# Side-chain edits in a nanobody directed at a Bacteroidota nucleotidyltransferase domain-containing protein

The site considered here is a largely helical surface on which acidic and basic side chains lie among aromatic and aliphatic ones. A binder must cover nonpolar groups without stranding nearby charges away from water or a partner. The target is a nucleotidyltransferase domain-containing protein from Bacteroidota, possibly a single domain of it, and the binder is a 116-residue nanobody (VHH). All structures and binding outcomes below come from computation, not experiment.

Target sequence: MDTATREYLLAKKEKVSKQFKKVMQELYGERLAKVILYGSYARGDFHEESDIDFLVVLNDESINTFREVKFVNEQINKIVLEWSMAISFVPMNIKRFEKAKTPLLHFIRKEGKIL

Starting nanobody: EVQLVESGGGQVETGGSLRLSCQASGSTSNILNMAWFRQRPGKEREFVATIFIEDGYETYGSSVKGRFTISRDNAKSTVYLQMNSLKPEDTAVYYCYAFRRGVESWGQGTQVTVSS

Residues are numbered sequentially along each chain, not by an antibody convention. Each mutant is built on and compared with the working design, the best so far. Initially this is the starting nanobody, which has no reliably modelled position on the target.

## 1. F99Q

F99Q, in CDR3, is predicted to bind worse than the starting nanobody. The edit exchanges an aromatic ring for a flexible, polar amide. Neither version is placed on the target with confidence, so the decline cannot be traced to a contact.

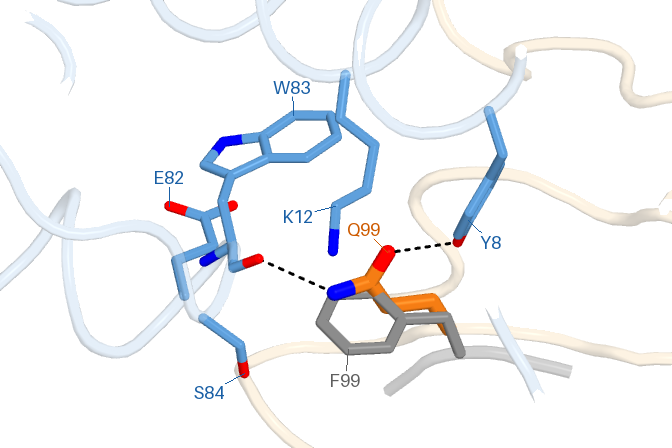
The F99Q edit with target Tyr8, Lys12, Glu82, Trp83 and Ser84, showing the old side chain in gray, the new one in orange and target residues in blue. These views use one predicted model apiece and draw its polar contacts as dashes; the text goes by what most predictions agree on, which may be fewer bonds.

## 2. F52L

The CDR2 edit F52L is predicted to be deleterious. Leucine keeps the position hydrophobic but replaces a broad, flat ring with a smaller, branched group. The binding geometry remains uncertain, leaving open whether this change of shape matters at the interface.

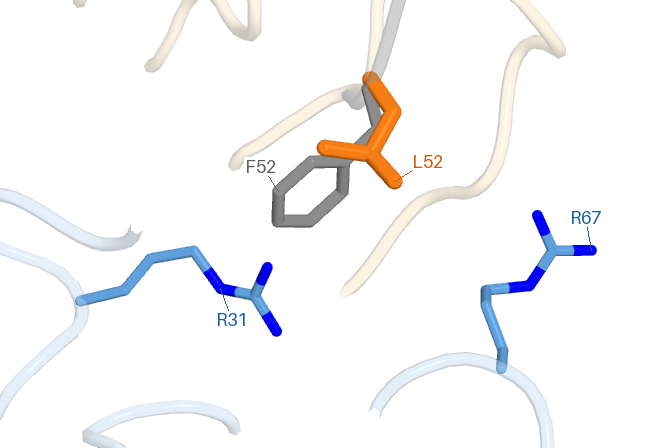
F52L with target Arg31 and Arg67, the old binder superposed on the new pose.

## 3. G102Y

Weaker binding is predicted for G102Y. A large aromatic side chain takes the place of a CDR3 glycine, adding bulk and narrowing the backbone conformations available to the loop. Either effect could be costly, but there is no dependable model of the complex to distinguish them.

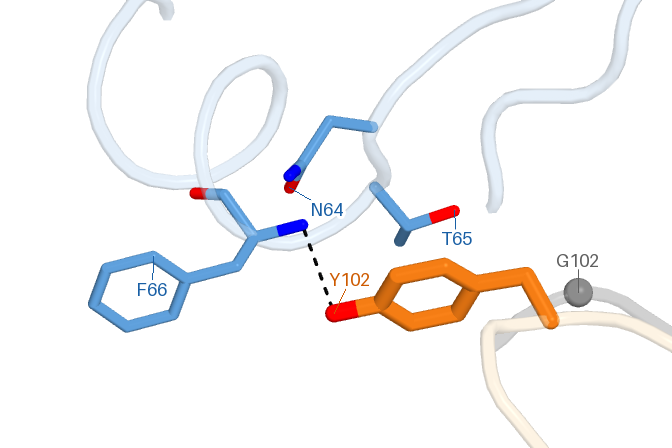
G102Y with target Asn64, Thr65 and Phe66, the old binder overlaid on the new pose.

## 4. T50H

The T50H mutant is predicted to bind worse. At the start of CDR2, a compact, β-branched threonine gives way to a larger imidazole ring. No trustworthy contacts are available to explain the result, and the working design retains Thr50.

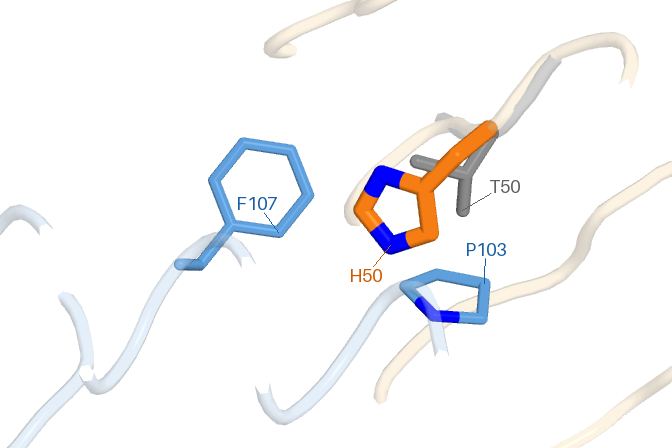
T50H with target Pro103 and Phe107, the old binder aligned to the new pose.

## 5. F52M

F52M is predicted to be deleterious. Methionine offers CDR2 a flexible nonpolar chain that can adapt to many surfaces, yet like leucine it falls short of phenylalanine. The nanobody's placement is unresolved both before and after the edit.

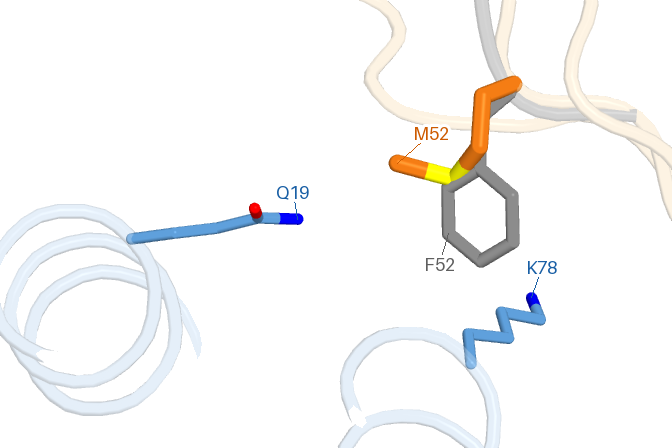
F52M with target Gln19 and Lys78, the old binder superposed on the new pose.

## 6. F52Y

With F52Y, the nanobody is predicted to bind worse. This edit preserves the CDR2 ring and adds only a hydroxyl, so aromatic character alone appears insufficient to match phenylalanine. The models are too uncertain to show what surrounds the added group.

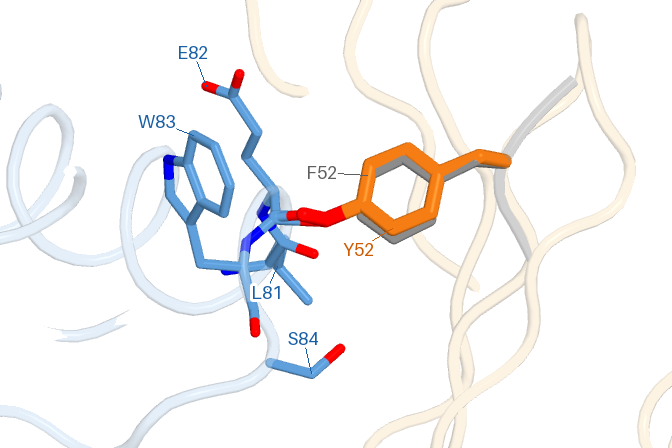
F52Y with target Leu81, Glu82, Trp83 and Ser84, the old binder overlaid on the new pose.

## 7. F99M

The prediction for F99M is weaker binding. Unlike glutamine, methionine keeps this CDR3 position nonpolar, which suggests that polarity is not the only consideration and that the ring's size or rigidity may count. No reliable contacts support that inference.

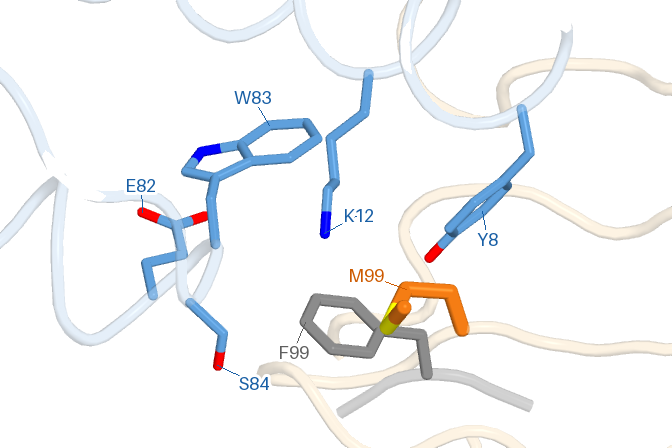
F99M with target Tyr8, Lys12, Glu82, Trp83 and Ser84.

## 8. N33A

N33A, in CDR1, is predicted to be deleterious. Trimming asparagine to alanine removes an amide that can both donate and accept hydrogen bonds. No partner for that amide can be identified in these uncertain models, and Asn33 stays.

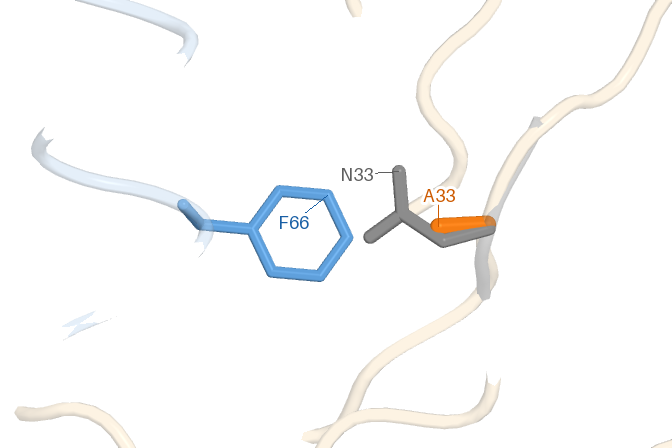
N33A with target Phe66, the old binder aligned to the new pose.

## 9. F99K

F99K is predicted to bind worse. Lysine puts a positive charge on a long, mobile chain where CDR3 has a ring, and the complex remains poorly defined. Polar, flexible nonpolar and cationic replacements all fall below phenylalanine here.

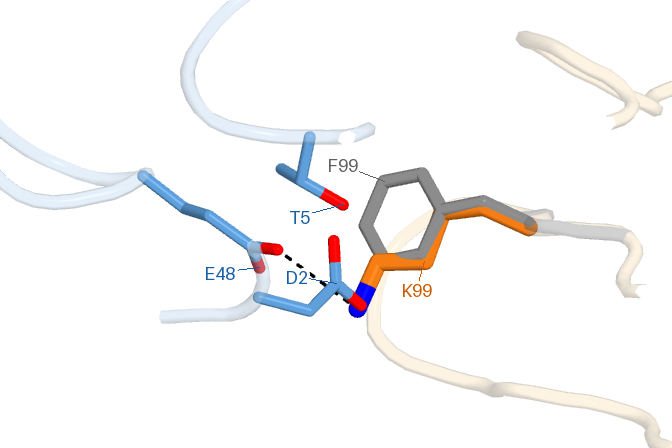
F99K with target Asp2, Thr5 and Glu48, the old binder superposed on the new pose.

## 10. F52I

A deleterious effect is predicted for F52I. Isoleucine is hydrophobic, but it carries its bulk near the CDR2 backbone and lacks the reach of phenylalanine. Contacts again offer no explanation, and the starting nanobody is still the working design.

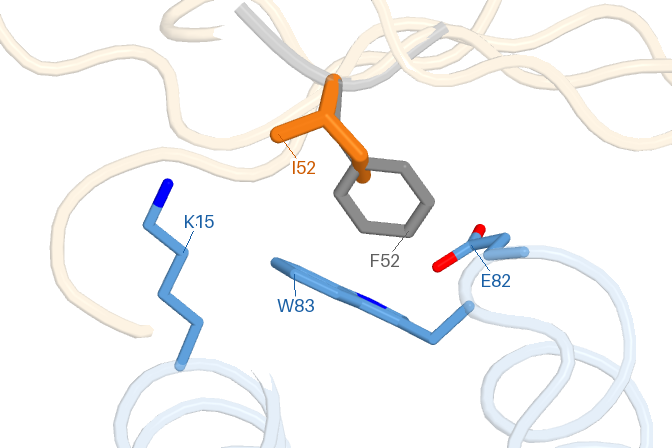
F52I with target Lys15, Glu82 and Trp83, the old binder overlaid on the new pose.

## 11. Y97F

Y97F is predicted to bind better. Removing a hydroxyl at the base of CDR3 yields a confidently modelled complex, in which the binder's Phe97 lies against Tyr8 on a target helix. Burying a hydroxyl without a hydrogen-bond partner is costly, so a plain phenyl ring may suit this contact better. That remains an inference, because the surroundings of the original tyrosine are unknown. The mutant becomes the working design.

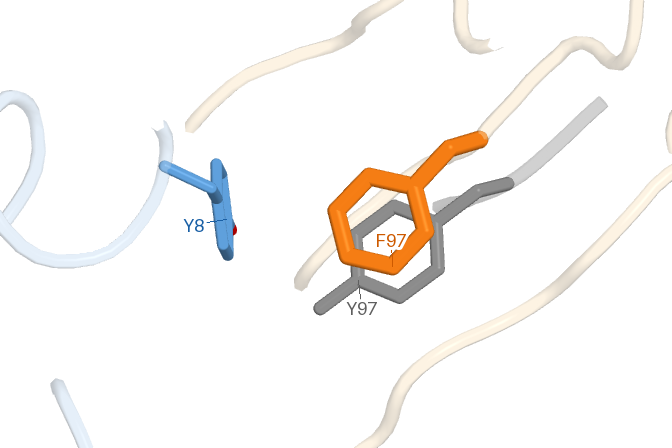
Y97F with target Tyr8.

## 12. F52Y

On the Y97F background, F52Y is predicted to bind far worse. In the working design, the binder's Phe52 rests against target Ala11, Lys15 and Trp83, whose methyl group, aliphatic stem and indole ring can all accommodate a nonpolar partner. With tyrosine, the model no longer settles on a binding mode.

The hydroxyl may crowd this patch or be shielded from water without compensation. Together with the earlier leucine, methionine and isoleucine results, this suggests a preference for the exact shape of phenylalanine, although those mutants lack a defined interface.

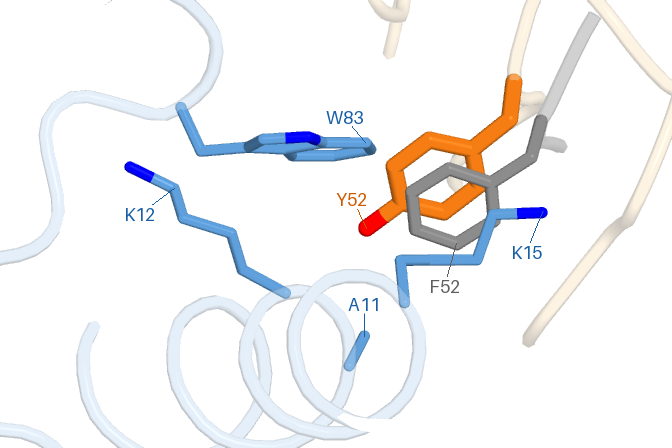
F52Y with target Ala11, Lys12, Lys15 and Trp83.

## 13. D55N

D55N is predicted to be strongly deleterious. The binder's Asp55, in CDR2, forms a salt bridge with target Lys15, whereas the asparagine mutant cannot be positioned reliably. Asparagine has nearly the same size and shape and can still form hydrogen bonds, so the negative charge is probably the important feature.

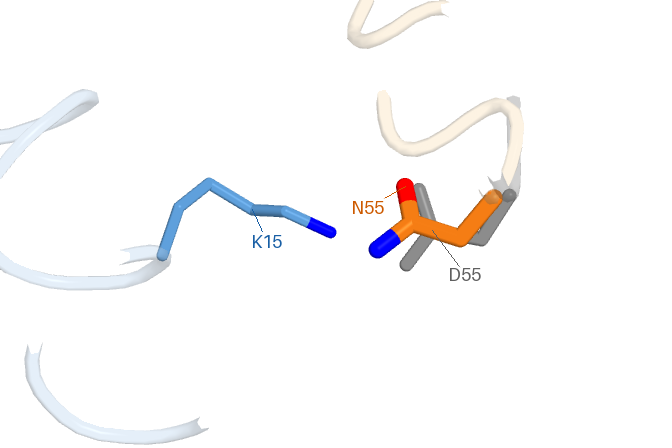
D55N with target Lys15, the mutant superposed on the earlier design's pose.

## 14. L32D

Much weaker binding is predicted for L32D. Leu32, in the binder's CDR1, lies against target Glu82 and Trp83, and confidence in the complex is lost when it becomes aspartate. The edit plausibly removes nonpolar cover from the tryptophan while bringing a negative charge near the glutamate. This mutant does not separate the two effects.

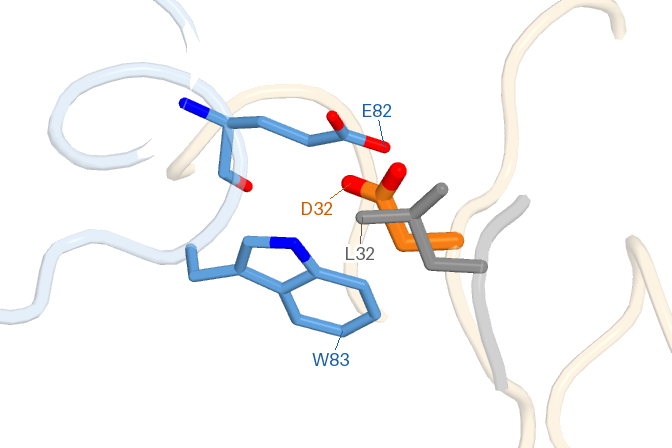
L32D with target Glu82 and Trp83.

## 15. D55L

The D55L mutant is predicted to bind far worse. Leucine branches much as aspartate does but cannot form the salt bridge to target Lys15, and no convincing binding mode remains. Both a polar and a nonpolar neutral replacement are thus costly, which strengthens the inference that this part of CDR2 needs a negative charge.

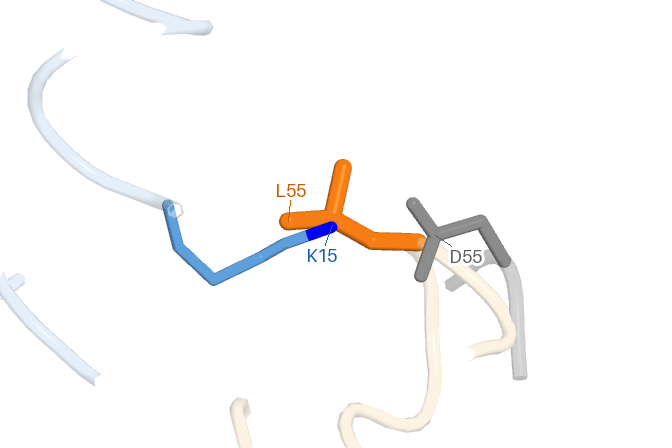
D55L with target Lys15, the mutant overlaid on the earlier design's pose.

## 16. T59I

T59I is predicted to be beneficial. The binder's Thr59, in CDR2, contacts target Ala11; isoleucine keeps this contact and also reaches Glu14, about one helical turn along. Elsewhere, binder Tyr57 comes to rest on target Lys18, while binder Phe52 loses its contact with Ala11.

Isoleucine retains the β-branch of threonine but has an ethyl group in place of the hydroxyl, which probably covers the alanine and the glutamate's methylene groups more fully. The neighbouring adjustments may also contribute. The working design is now Y97F/T59I.

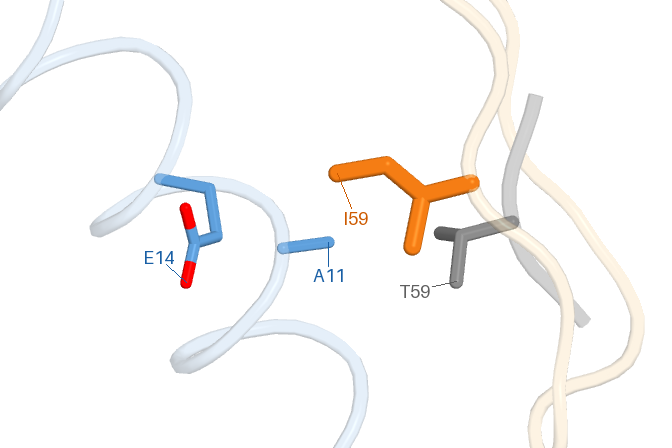
T59I with target Ala11 and Glu14.

## 17. R101P

R101P is predicted to bind far better. In CDR3, the binder's Arg101 lies against target Leu81, whereas proline contacts the adjacent Glu82. A hydrogen bond also appears elsewhere, between binder framework Ser62 and target Glu7.

The arginine makes no modelled salt bridge despite the nearby glutamate, so its charge may contribute little. Proline offers a compact nonpolar ring and restricts the backbone, possibly holding CDR3 in a suitable shape. The new hydrogen bond hints that the whole nanobody sits slightly differently, though these contacts do not fully explain so large a gain. The edit is carried forward, giving Y97F/T59I/R101P.

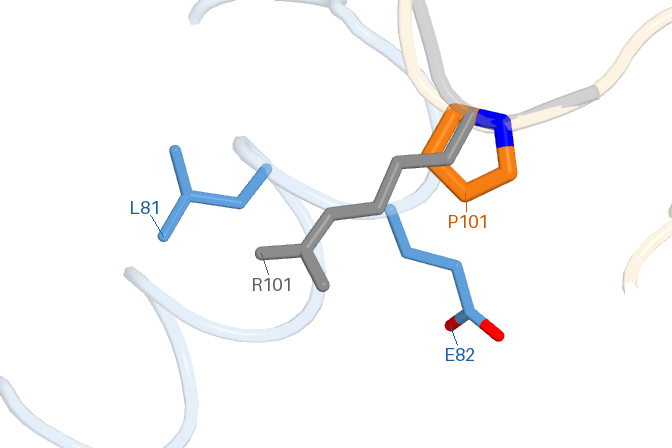
R101P with target Leu81 and Glu82.

## 18. F99Q

Applied to this working design, F99Q is predicted to be strongly deleterious. The binder's Phe99 packs against target Trp83, and with glutamine the complex is no longer well defined. A flexible amide is probably a poor substitute for a rigid ring next to the indole. A need for aromatic packing would also fit the predicted losses with glutamine, methionine and lysine in the starting nanobody.

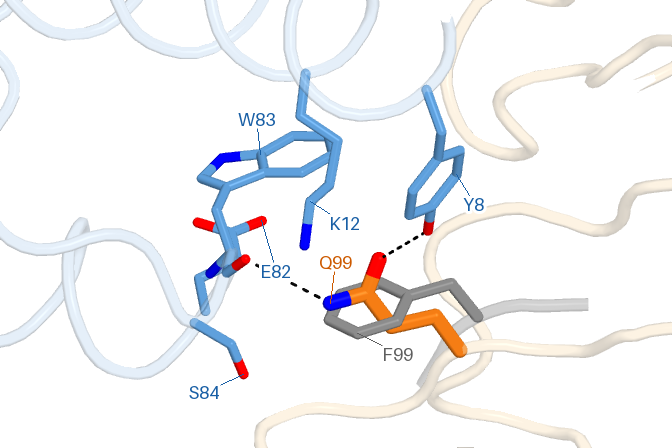
F99Q with target Tyr8, Lys12, Glu82, Trp83 and Ser84.

## 19. Y57I

Better binding is predicted for Y57I. Tyrosine and isoleucine at this CDR2 position both lie against target Lys18, so the contacts alone do not account for the improvement. The smaller aliphatic side chain may fit the lysine's hydrocarbon stem more comfortably, and an aromatic ring seems unnecessary here. The edit is retained.

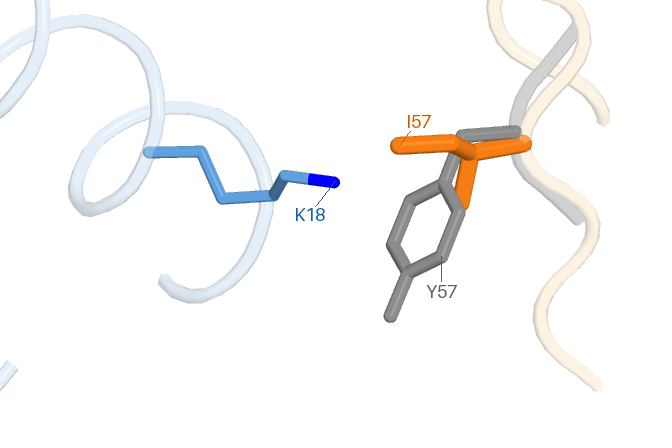
Y57I with target Lys18.

## The final design and what the target favors

The best design overall is Y57I/T59I/Y97F/R101P. It is predicted to bind far better than the starting nanobody, and its interface is modelled with confidence.

Final nanobody: EVQLVESGGGQVETGGSLRLSCQASGSTSNILNMAWFRQRPGKEREFVATIFIEDGIEIYGSSVKGRFTISRDNAKSTVYLQMNSLKPEDTAVYYCFAFRPGVESWGQGTQVTVSS

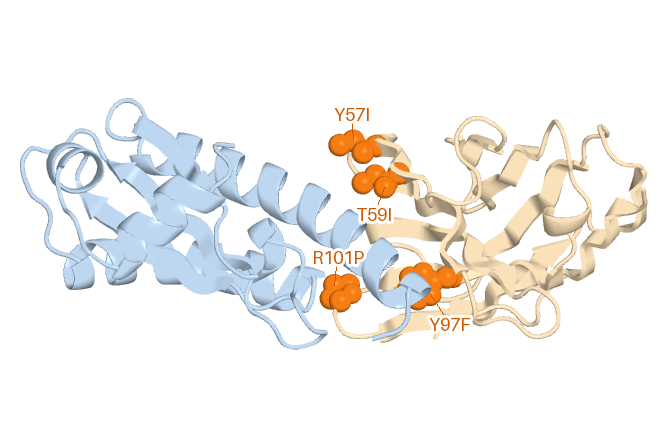
The whole final complex, with the target in pale blue, the binder in pale orange and the side chains that differ from the start as orange spheres.

The predictions favor nonpolar cover for target Tyr8 and Trp83. Binder Phe97 meets Tyr8, as do the unedited framework residues Phe37 and Phe47, while binder Asn33 forms a hydrogen bond to it. Target Trp83 is met by binder Leu32, Phe52 and Phe99, and Phe52 also contacts Ala11 and Lys15 in the final model. Phenylalanine is preferred to tyrosine at binder positions 52 and 97, and to every other replacement tried at 52 and 99.

Along the target helix bearing Ala11, Glu14 and Lys18, the predictions favor isoleucine at binder positions 57 and 59, so a charged target residue can serve as a packing surface. Target Lys15, however, appears to need a countercharge, supplied by binder Asp55 and the unedited Glu54. Beside target Glu82, proline is strongly favored over arginine at binder position 101. Binder Ser62 hydrogen-bonds to target Glu7, and binder Glu44 lies near the like-charged target Asp2, but neither position is tested.

The changes most strongly disfavored in the predictions are neutralizing binder Asp55, placing an acid at position 32, adding a hydroxyl to Phe52 and exchanging the ring of Phe99 for an amide.